The target is a carrier domain-containing protein from Bacteroidota: MTKDEIKAEIKGVIEPYVMQKELLDNLSDEIQLIGDLKINSAHVVDIVLDIEEKYDITIDDESINKMNTIGEAIEVILEKMKKD

The starting nanobody, numbered sequentially along its chain: EVQLVESGGGLVQPGGSLRLSCAASGFSFDGPNIIHWVRRAPGKGEELVARVVVERGLTYYADSVKGRFTISADISKNTAYLQMNSLRVEDTAVYYCARLGYTDINNRLVVYLDHWGQGTLVTVSS

The predicted pose of the binder on its target:
Amino acid sequence: MTKDEIKAEIKGVIEPYVMQKELLDNLSDEIQLIGDLKINSAHVVDIVLDIEEKYDITIDDESINKMNTIGEAIEVILEKMKKD
Amino acid sequence: EVQLVESGGGLVQPGGSLRLSCAASGFSFDGPNIIHWVRRAPGKGEELVARVVVERGLTYYADSVKGRFTISADISKNTAYLQMNSLRVEDTAVYYCARLGYTDINNRLVVYLDHWGQGTLVTVSS
């Protein structure tokens, strides 16, 4: 899958957790899940788990700590899909 | 107070089986909880053995134990389990259960194993 395809799919995964939906209109790679999208930190854990189920991948604890921006999340997904 | 208490370790012959238990208190398994089993052999660092996302039933196993070990959880008993079959001498270690905690620091999620049990010794020897 391409980065653009994954970004479009991630938008759907995170949407239920974003209170101000207009924040999803321009998702650049540097957009922060907590700081910019105002997602509750507990829900970021839920997003990681949703991603694990969607792509049938395992995201280890160290990788979770590297998934704080849209771009970081895409890179972790690509890495874990290649390994698995 | 969050507590995790392991039990079920012991001495077993190669090829044998043991079932470890991790009784949790101070928090409920009916939430979004991720429980790890981690082992530490003498002179070695910590190795993640298995992980379960309790509410979702998602599991992970290290390659070294895949097919031999099974992690599970019983929400009604607030207890996680590690069934260890076909044990080998290299499985000898202290086994810990641990809970994945999370916090935010400067708008970034940080996860880490925030509560650990005391450990239970598993010795696999003839």
């Amino acid at each position: 899958m391409t980065k653009d395809e994954i970004k479009a799919e991630i938008k759907g995964v995170i949407e239920p957790y974003v209170m101000q939906k207009e924040l999803l209109d321009n998702l650049s790679d540097e957009i922060q899940l907590i700081g910019d999208l105002k997602i509750n930190s507990a829900h970021v854990v839920d997003i990681v788990l949703d991603i694990e189920e969607k792509y049938d991948i395992t995201i280890d604890d160290e990788s979770i700590n590297k998934m704080n921006t849209i771009g970081e999340a895409i890179e972790v997904i690509l890495e874990k899909m290649k390994k698995d | 107070e969050v507590q995790l208490v392991e039990s079920g370790g012991g001495l077993v012959q190669p090829g044998g089986s043991l079932r470890l238990s991790c009784a949790a208190s101070g928090f409920s398994f009916d939430g979004p909880n991720i429980i790890h089993w981690v082992r530490r052999a003498p002179g070695k660092g910590e190795e993640l053995v298995a992980r379960v996302v309790v509410e979702r039933g998602l599991t992970y196993y290290a390659d070294s134990v895949k097919g031999r070990f099974t992690i599970s959880a019983d929400i009604s008993k607030n207890t996680a389990y590690l069934q260890m079959n076909s044990l080998r001498v290299e499985d000898t270690a202290v086994y810990y259960c641990a809970r994945l905690g999370y916090t935010d620091i400067n708008n970034r999620l940080v996860v880490y194993l925030d509560h650990w049990g005391q450990g239970t010794l598993v010795t696999v020897s003839s």

Every structure and binding outcome here comes from computation rather than experiment.

## Mutant 1

What is the net effect of Tyr102→Leu, Arg108→Asn and Leu113→Lys in the binder's CDR3 loop?

Result: A large predicted loss in binding. Tyr102 originally rests against target Ala42 and Val45, Arg108 forms a salt bridge with target Glu72, and Leu113 grazes target Asp61. The mutant cannot be placed reliably, leaving the culprit unclear. The starting nanobody remains the working design, on which each mutant is built until one improves on it.

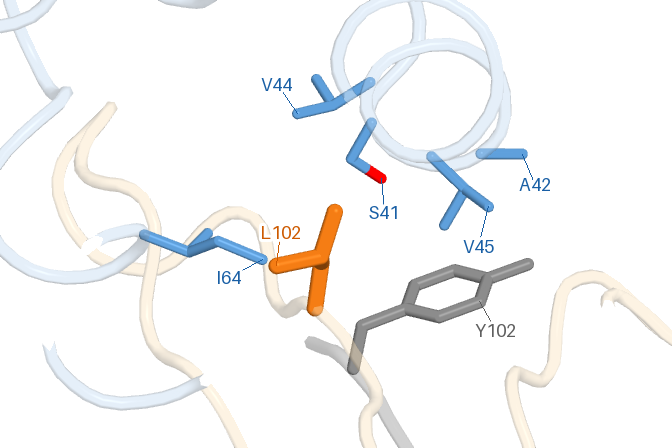
Tyr102→Leu near target Ala42 and Val45, with the old side chain gray, the new orange and target residues blue. Dashes in these pictures mark polar contacts in a single prediction; the text goes by what most predictions agree on, which may be fewer bonds.

## Mutant 2

Do Ile34→Tyr, Leu58→Phe and Leu113→His, one in each binding loop, compromise recognition?

Result: Yes, predicted recognition suffers badly. Beforehand, binder Ile34 brushes target Leu49, Leu58 leans on target Glu53, and Leu113 is peripheral. No convincing complex emerges afterward, perhaps because the new rings crowd the interface.

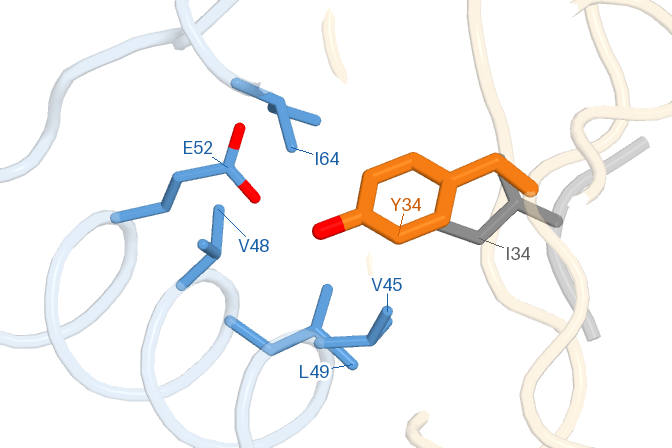
Binder Ile34→Tyr near target Val45 and Leu49.

## Mutant 3

With Tyr102→Ile, Thr103→Tyr and Val110→Arg in CDR3, would the binder hold on more firmly?

Result: Yes, the predicted hold is firmer, and all three changes enter the working design. Position 102 trades target Ala42 for Val44 while keeping Val45, so a branched aliphatic side chain may suit this hydrophobic patch. Tyr103 newly skims target Ser41, which binder Asp104 stops packing against. Arg110, like the valine, only grazes target Asn65.

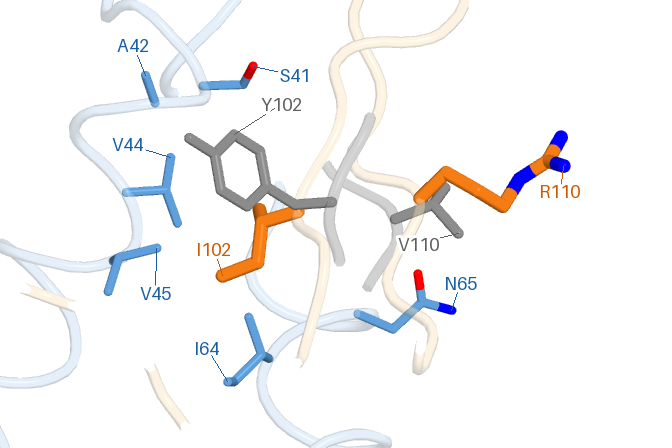
Tyr102→Ile and Val110→Arg near target Val44, Val45 and Asn65.

## Mutant 4

Is a mutant with Arg56→Tyr and Val111→Asn better, worse or the same?

Result: Far worse in predicted binding. In CDR2, Arg56 forms salt bridges with target Asp46, Asp50 and Glu53, while CDR3's Val111 nestles against target Ile64. The mutant has no dependable placement, plausibly because tyrosine lacks the charge and asparagine makes a greasy contact polar.

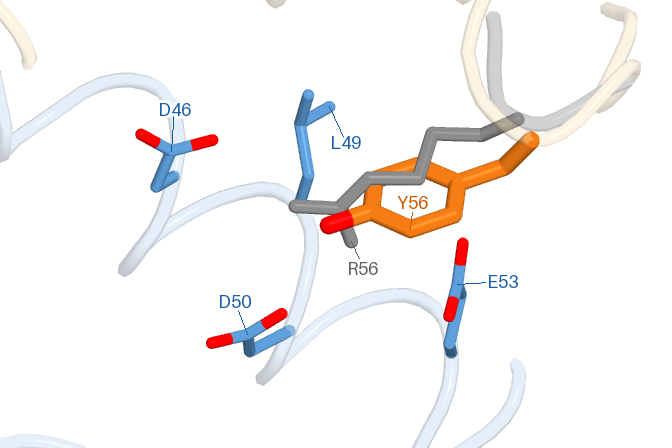
Arg56→Tyr, overlaid on the earlier pose, near target Asp46, Asp50 and Glu53.

## Mutant 5

What do Leu58→His in CDR2 and Asn107→Lys and Arg108→His in CDR3 do to binding overall?

Result: A predicted net loss. His58 hydrogen-bonds to target Glu53, and His108 preserves the contact with target Asn68. Lys107 still meets target Gly35 but brings its positive charge near target Lys38, so repulsion may contribute.

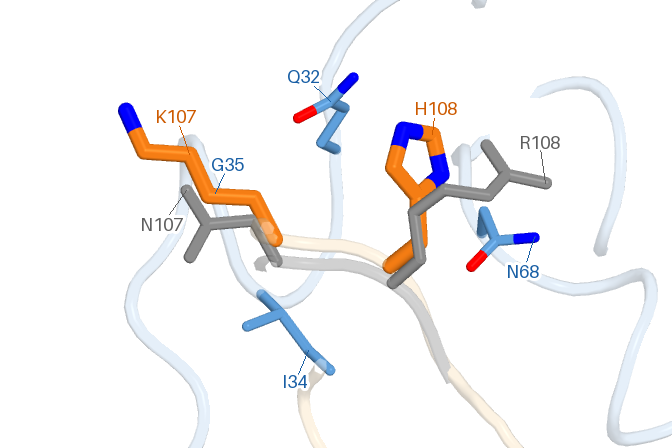
Asn107→Lys and Arg108→His near target Gly35 and Asn68.

## Mutant 6

Does Arg56→Ser alone impair recognition?

Result: Yes, modelled recognition weakens. Short, neutral serine gives up the salt bridges to target Asp46, Asp50 and Glu53 and the packing against target Leu49. Binder Leu58 also slips off target Glu53. This acidic patch appears to reward arginine's reach and charge.

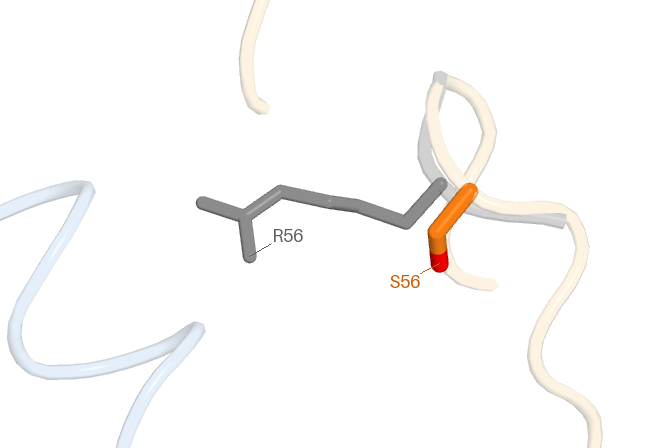
Arg56→Ser, with the old binder overlaid on the new pose and no target residue close enough to draw.

## Mutant 7

Would Arg51→Asn, Leu109→Gln and Arg110→Glu give a firmer grip?

Result: No, the predicted grip is far weaker. In the working design, CDR2's Arg51 pairs with target Glu52, Leu109 sits against target Ile34 and Val44, and Arg110 is marginal. Removing a charge pair and a hydrophobic anchor together may explain why no trustworthy complex appears.

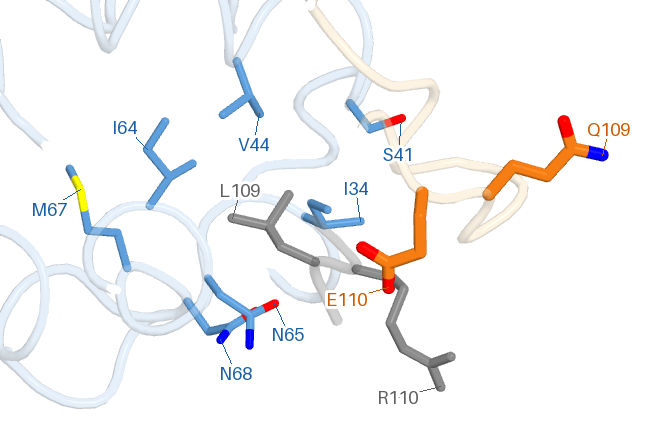
Leu109→Gln and Arg110→Glu, overlaid on the earlier pose, near target Ile34, Val44 and Asn65.

## Mutant 8

How does a CDR3 carrying Tyr103→His and Val111→Leu compare with the working design?

Result: Its computed binding is far worse. His103 loses the light touch on target Ser41. Leu111 retains target Ile64 and the backbone hydrogen bond to target Asn65, but leaves target Asp61. Leucine may fit less snugly than valine, though contacts elsewhere are both lost and gained, including a new salt bridge from binder Arg51 to target Asp61.

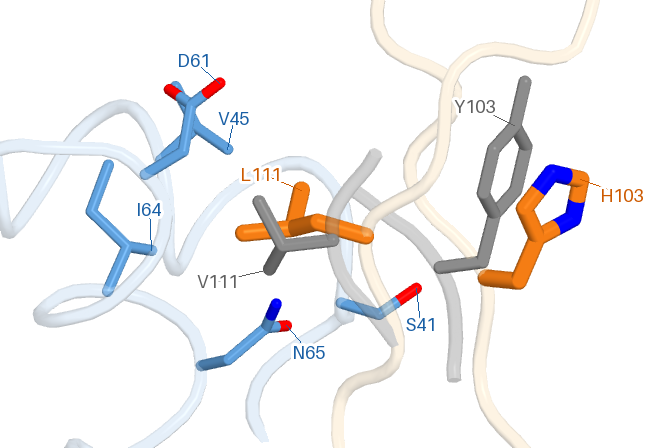
Val111→Leu and Tyr103→His near target Ser41, Asp61 and Ile64.

## Mutant 9

On balance, how do Leu58→Glu and Arg110→Gln affect binding?

Result: They bring a large predicted loss. Position 58 moves from target Glu53 to Leu49 and puts a negative charge beside target Glu52, probably an unwelcome pairing. Gln110 still just skims target Asn65, while binder Val111 loses target Asp61.

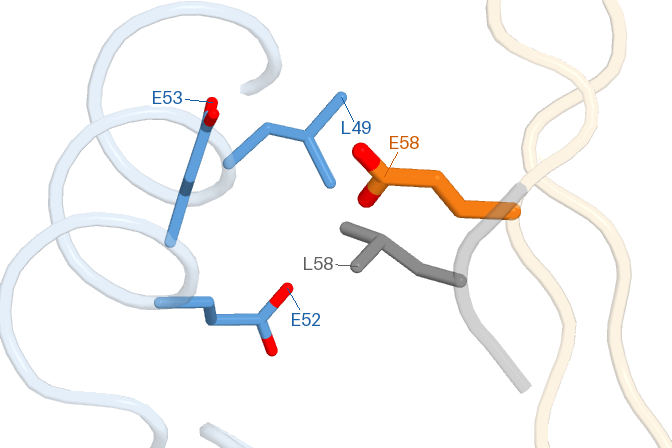
Leu58→Glu near target Leu49, Glu52 and Glu53.

## Mutant 10

Is recognition compromised by Val53→Leu and Arg56→Ala in CDR2?

Result: Yes, severely, the prediction says. Both original residues press on target Leu49, and the mutant finds no credible binding position. Alanine cannot replace arginine's salt bridges, and the larger leucine may add strain.

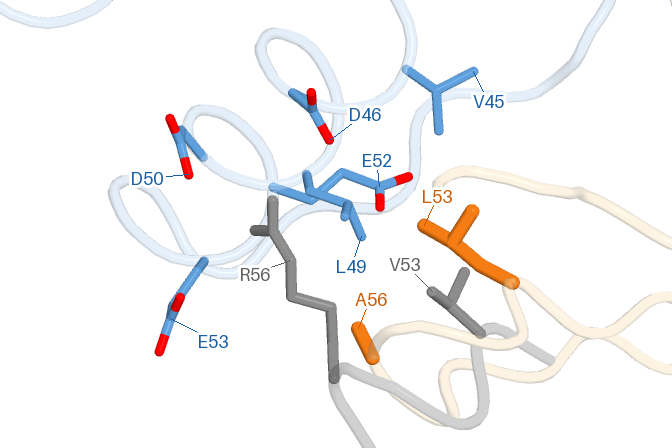
Arg56→Ala and Val53→Leu near target Asp46, Leu49 and Asp50.

## Mutant 11

Would the binder cling more tightly with Pro32→Glu in CDR1 and Asp104→Gly in CDR3?

Result: No, it is expected to cling far less tightly. Proline lies against target Asp46, whereas glutamate sets a like charge beside it, suggesting repulsion. Gly104 keeps a backbone hydrogen bond to target Ser41 but loses the packing against target Ile34.

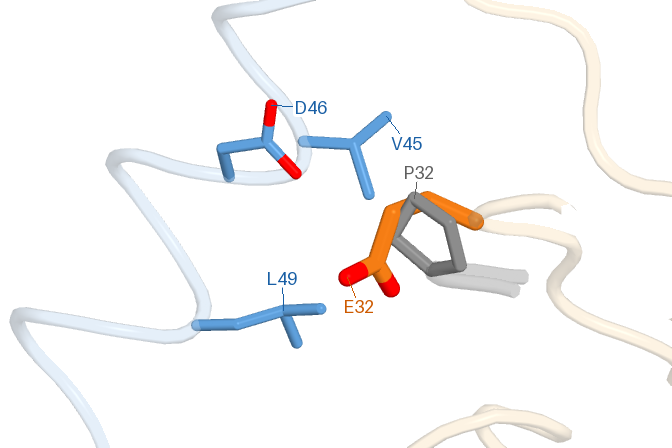
Pro32→Glu near target Val45, Asp46 and Leu49.

## Mutant 12

Do Leu58→Thr and Asn107→Asp leave binding better, worse or the same?

Result: Better, as modelled, and both changes are kept. Binder Thr58 lets go of target Glu53 and has no stable partner. Asp107 adds target Ile34 to its contact with target Gly35, and binder Arg56 gains a hydrogen bond to the backbone of target Asp46. Aspartate may suit nearby target Lys38, although no salt bridge appears and neither change is tested alone.

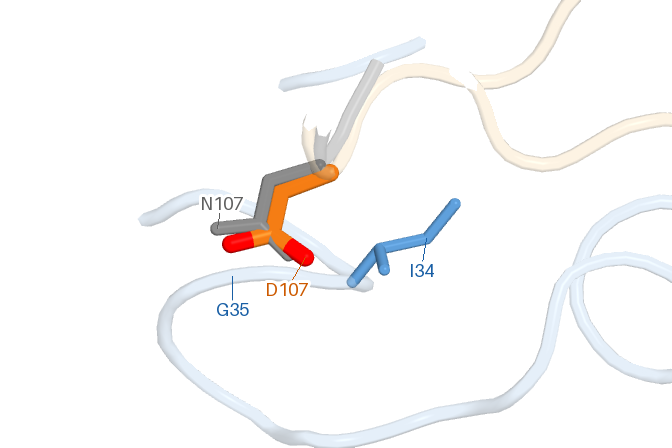
Asn107→Asp near target Ile34 and Gly35.

## Mutant 13

What is the combined effect of Val52→Ile in CDR2 with Ile102→Phe and Tyr103→Ile in CDR3?

Result: A large drop in predicted binding. Binder position 52 stays out of contact. Phe102 keeps target Val45, but positions 102 and 103 both lose target Ser41, which binder Asp104 picks up. The rigid ring at 102 may fit less well than isoleucine.

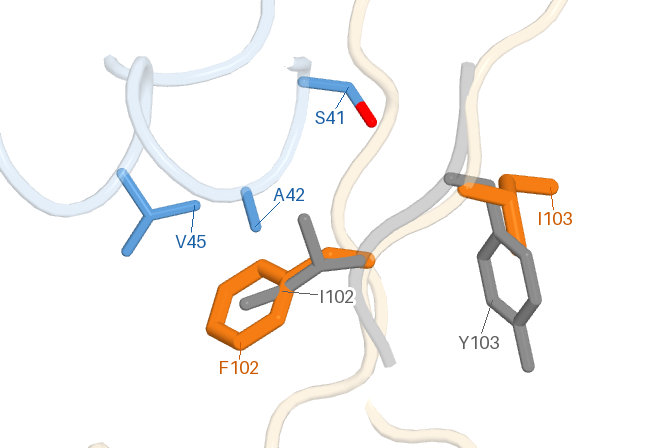
Ile102→Phe and Tyr103→Ile near target Ser41, Ala42 and Val45.

## Mutant 14

Do the binder changes Ile34→Thr, Arg56→Ala and Leu113→Ile harm recognition?

Result: Yes, computed recognition falls sharply. Binder Ile34 and Leu113 only brush target Val45 and Asp61, respectively, while Arg56 bridges to target Asp46 and Asp50. With no reliable complex to inspect, the missing arginine is the likeliest suspect, given Mutant 6.

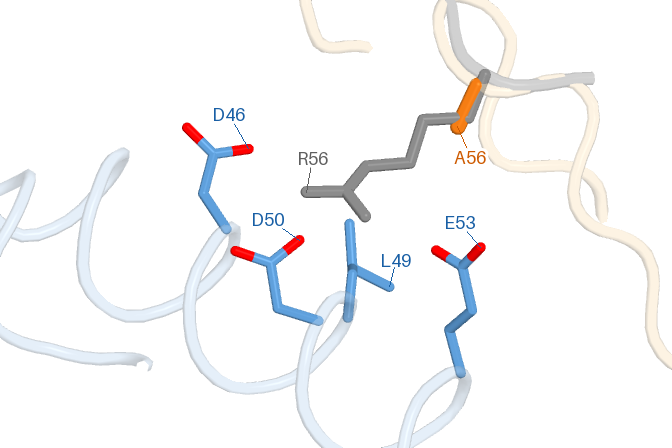
Arg56→Ala, overlaid on the earlier pose, near target Asp46, Leu49 and Asp50.

## Mutant 15

Would Phe29→Ser in CDR1 make the binder hold more firmly?

Result: Yes, much more firmly in the prediction, and the change is carried forward. Neither side chain makes lasting contact with the target, yet nearby binder Pro32 gains packing against target Ala42, Val45 and Asp46. Removing the bulky ring may let the loop settle onto that helix.

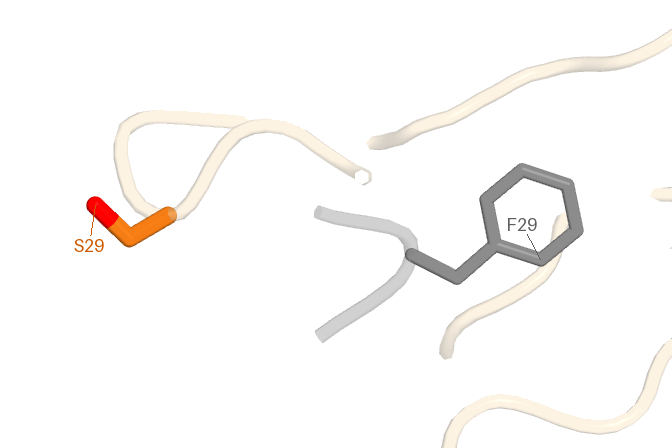
Phe29→Ser, with the old binder overlaid on the new pose and no target residue within drawing range.

## Mutant 16

Is reverting with Tyr103→Thr better, worse or the same for binding?

Result: Predicted to be worse. Either residue only skims target Ser41, but binder Asp104 now loses target Ile34 and binder Leu109 loses target Val44. Tyrosine may therefore help indirectly, by supporting CDR3's shape.

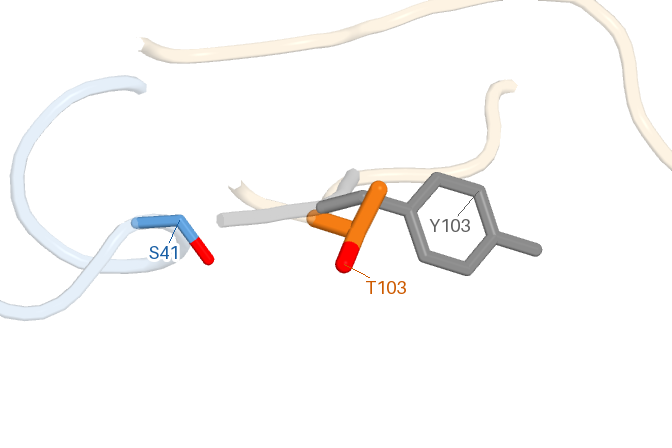
Tyr103→Thr near target Ser41.

## Mutant 17

Where do Asp104→Val and Arg108→Gln in CDR3 leave binding overall?

Result: At a predicted net loss. Val104 keeps target Ile34 and adds target Ser41. Neutral Gln108 still meets target Asn68 but forfeits the salt bridge to target Glu72, which may outweigh the added packing.

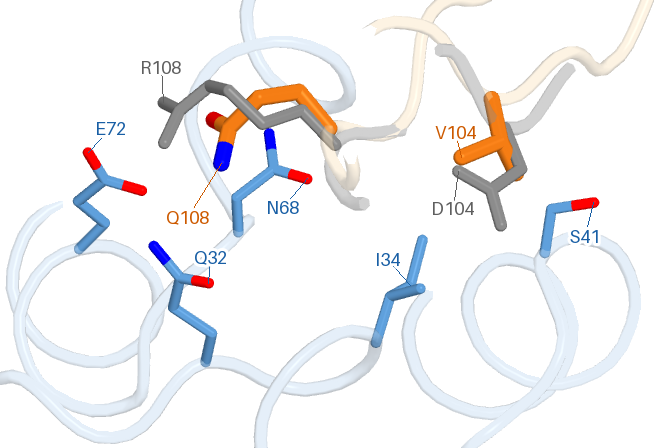
Arg108→Gln and Asp104→Val near target Ile34, Ser41, Asn68 and Glu72.

## Mutant 18

Does recognition suffer with Pro32→Lys and Asp107→Gly?

Result: Yes, predicted recognition declines. Lys32 keeps target Val45 and forms a salt bridge with target Asp46, but sheds proline's packing against target Ala42 and Leu49. Binder Ile34 also loses target Leu49, and Gly107 scarcely reaches target Ile34 and Gly35. The new charge pair apparently cannot repay the lost fit.

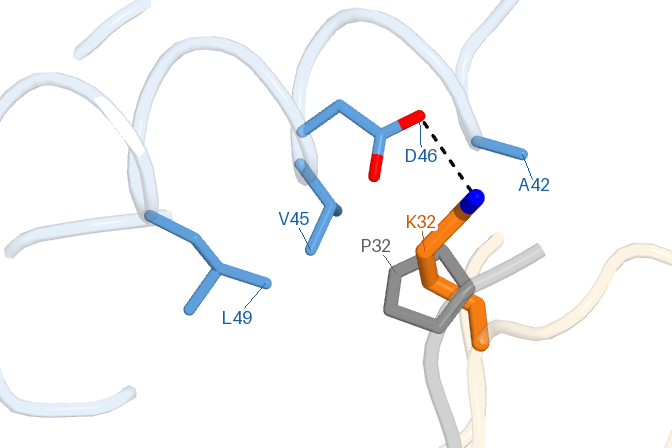
Pro32→Lys near target Ala42, Val45, Asp46 and Leu49.

## What the target wants

The best design overall is Mutant 15, predicted to bind far better than the start. It carries Phe29→Ser, Leu58→Thr, Tyr102→Ile, Thr103→Tyr, Asn107→Asp and Val110→Arg.

Its sequence: EVQLVESGGGLVQPGGSLRLSCAASGFSSDGPNIIHWVRRAPGKGEELVARVVVERGTTYYADSVKGRFTISADISKNTAYLQMNSLRVEDTAVYYCARLGIYDINDRLRVYLDHWGQGTLVTVSS

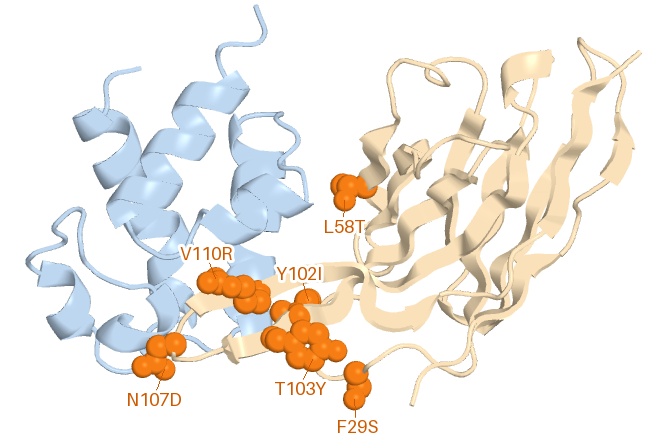
The final complex, with the target pale blue, the binder pale orange and side chains that differ from the start as orange spheres.

The predictions favor long, positive side chains facing the target's acids: binder Arg56 at target Asp46, Asp50 and Glu53, Arg51 at target Glu52, and Arg108 at target Glu72. Of these, only Arg56 is tested alone.

They also favor compact, nonpolar packing: binder Pro32 along the target helix from Ala42 to Leu49, Ile102 and Leu109 around target Val45, and Val111 against target Ile64. Serine at binder position 29 and tyrosine at 103 seem to help through loop shape, while binder Thr58 and Asp107 are favored as a pair.

The predictions argue against removing Arg56 and, less certainly because those changes come in groups, against acids at binder positions 32 and 58, lysine at 107, bulkier residues at 102 and 111, and polar ones at 109 and 111.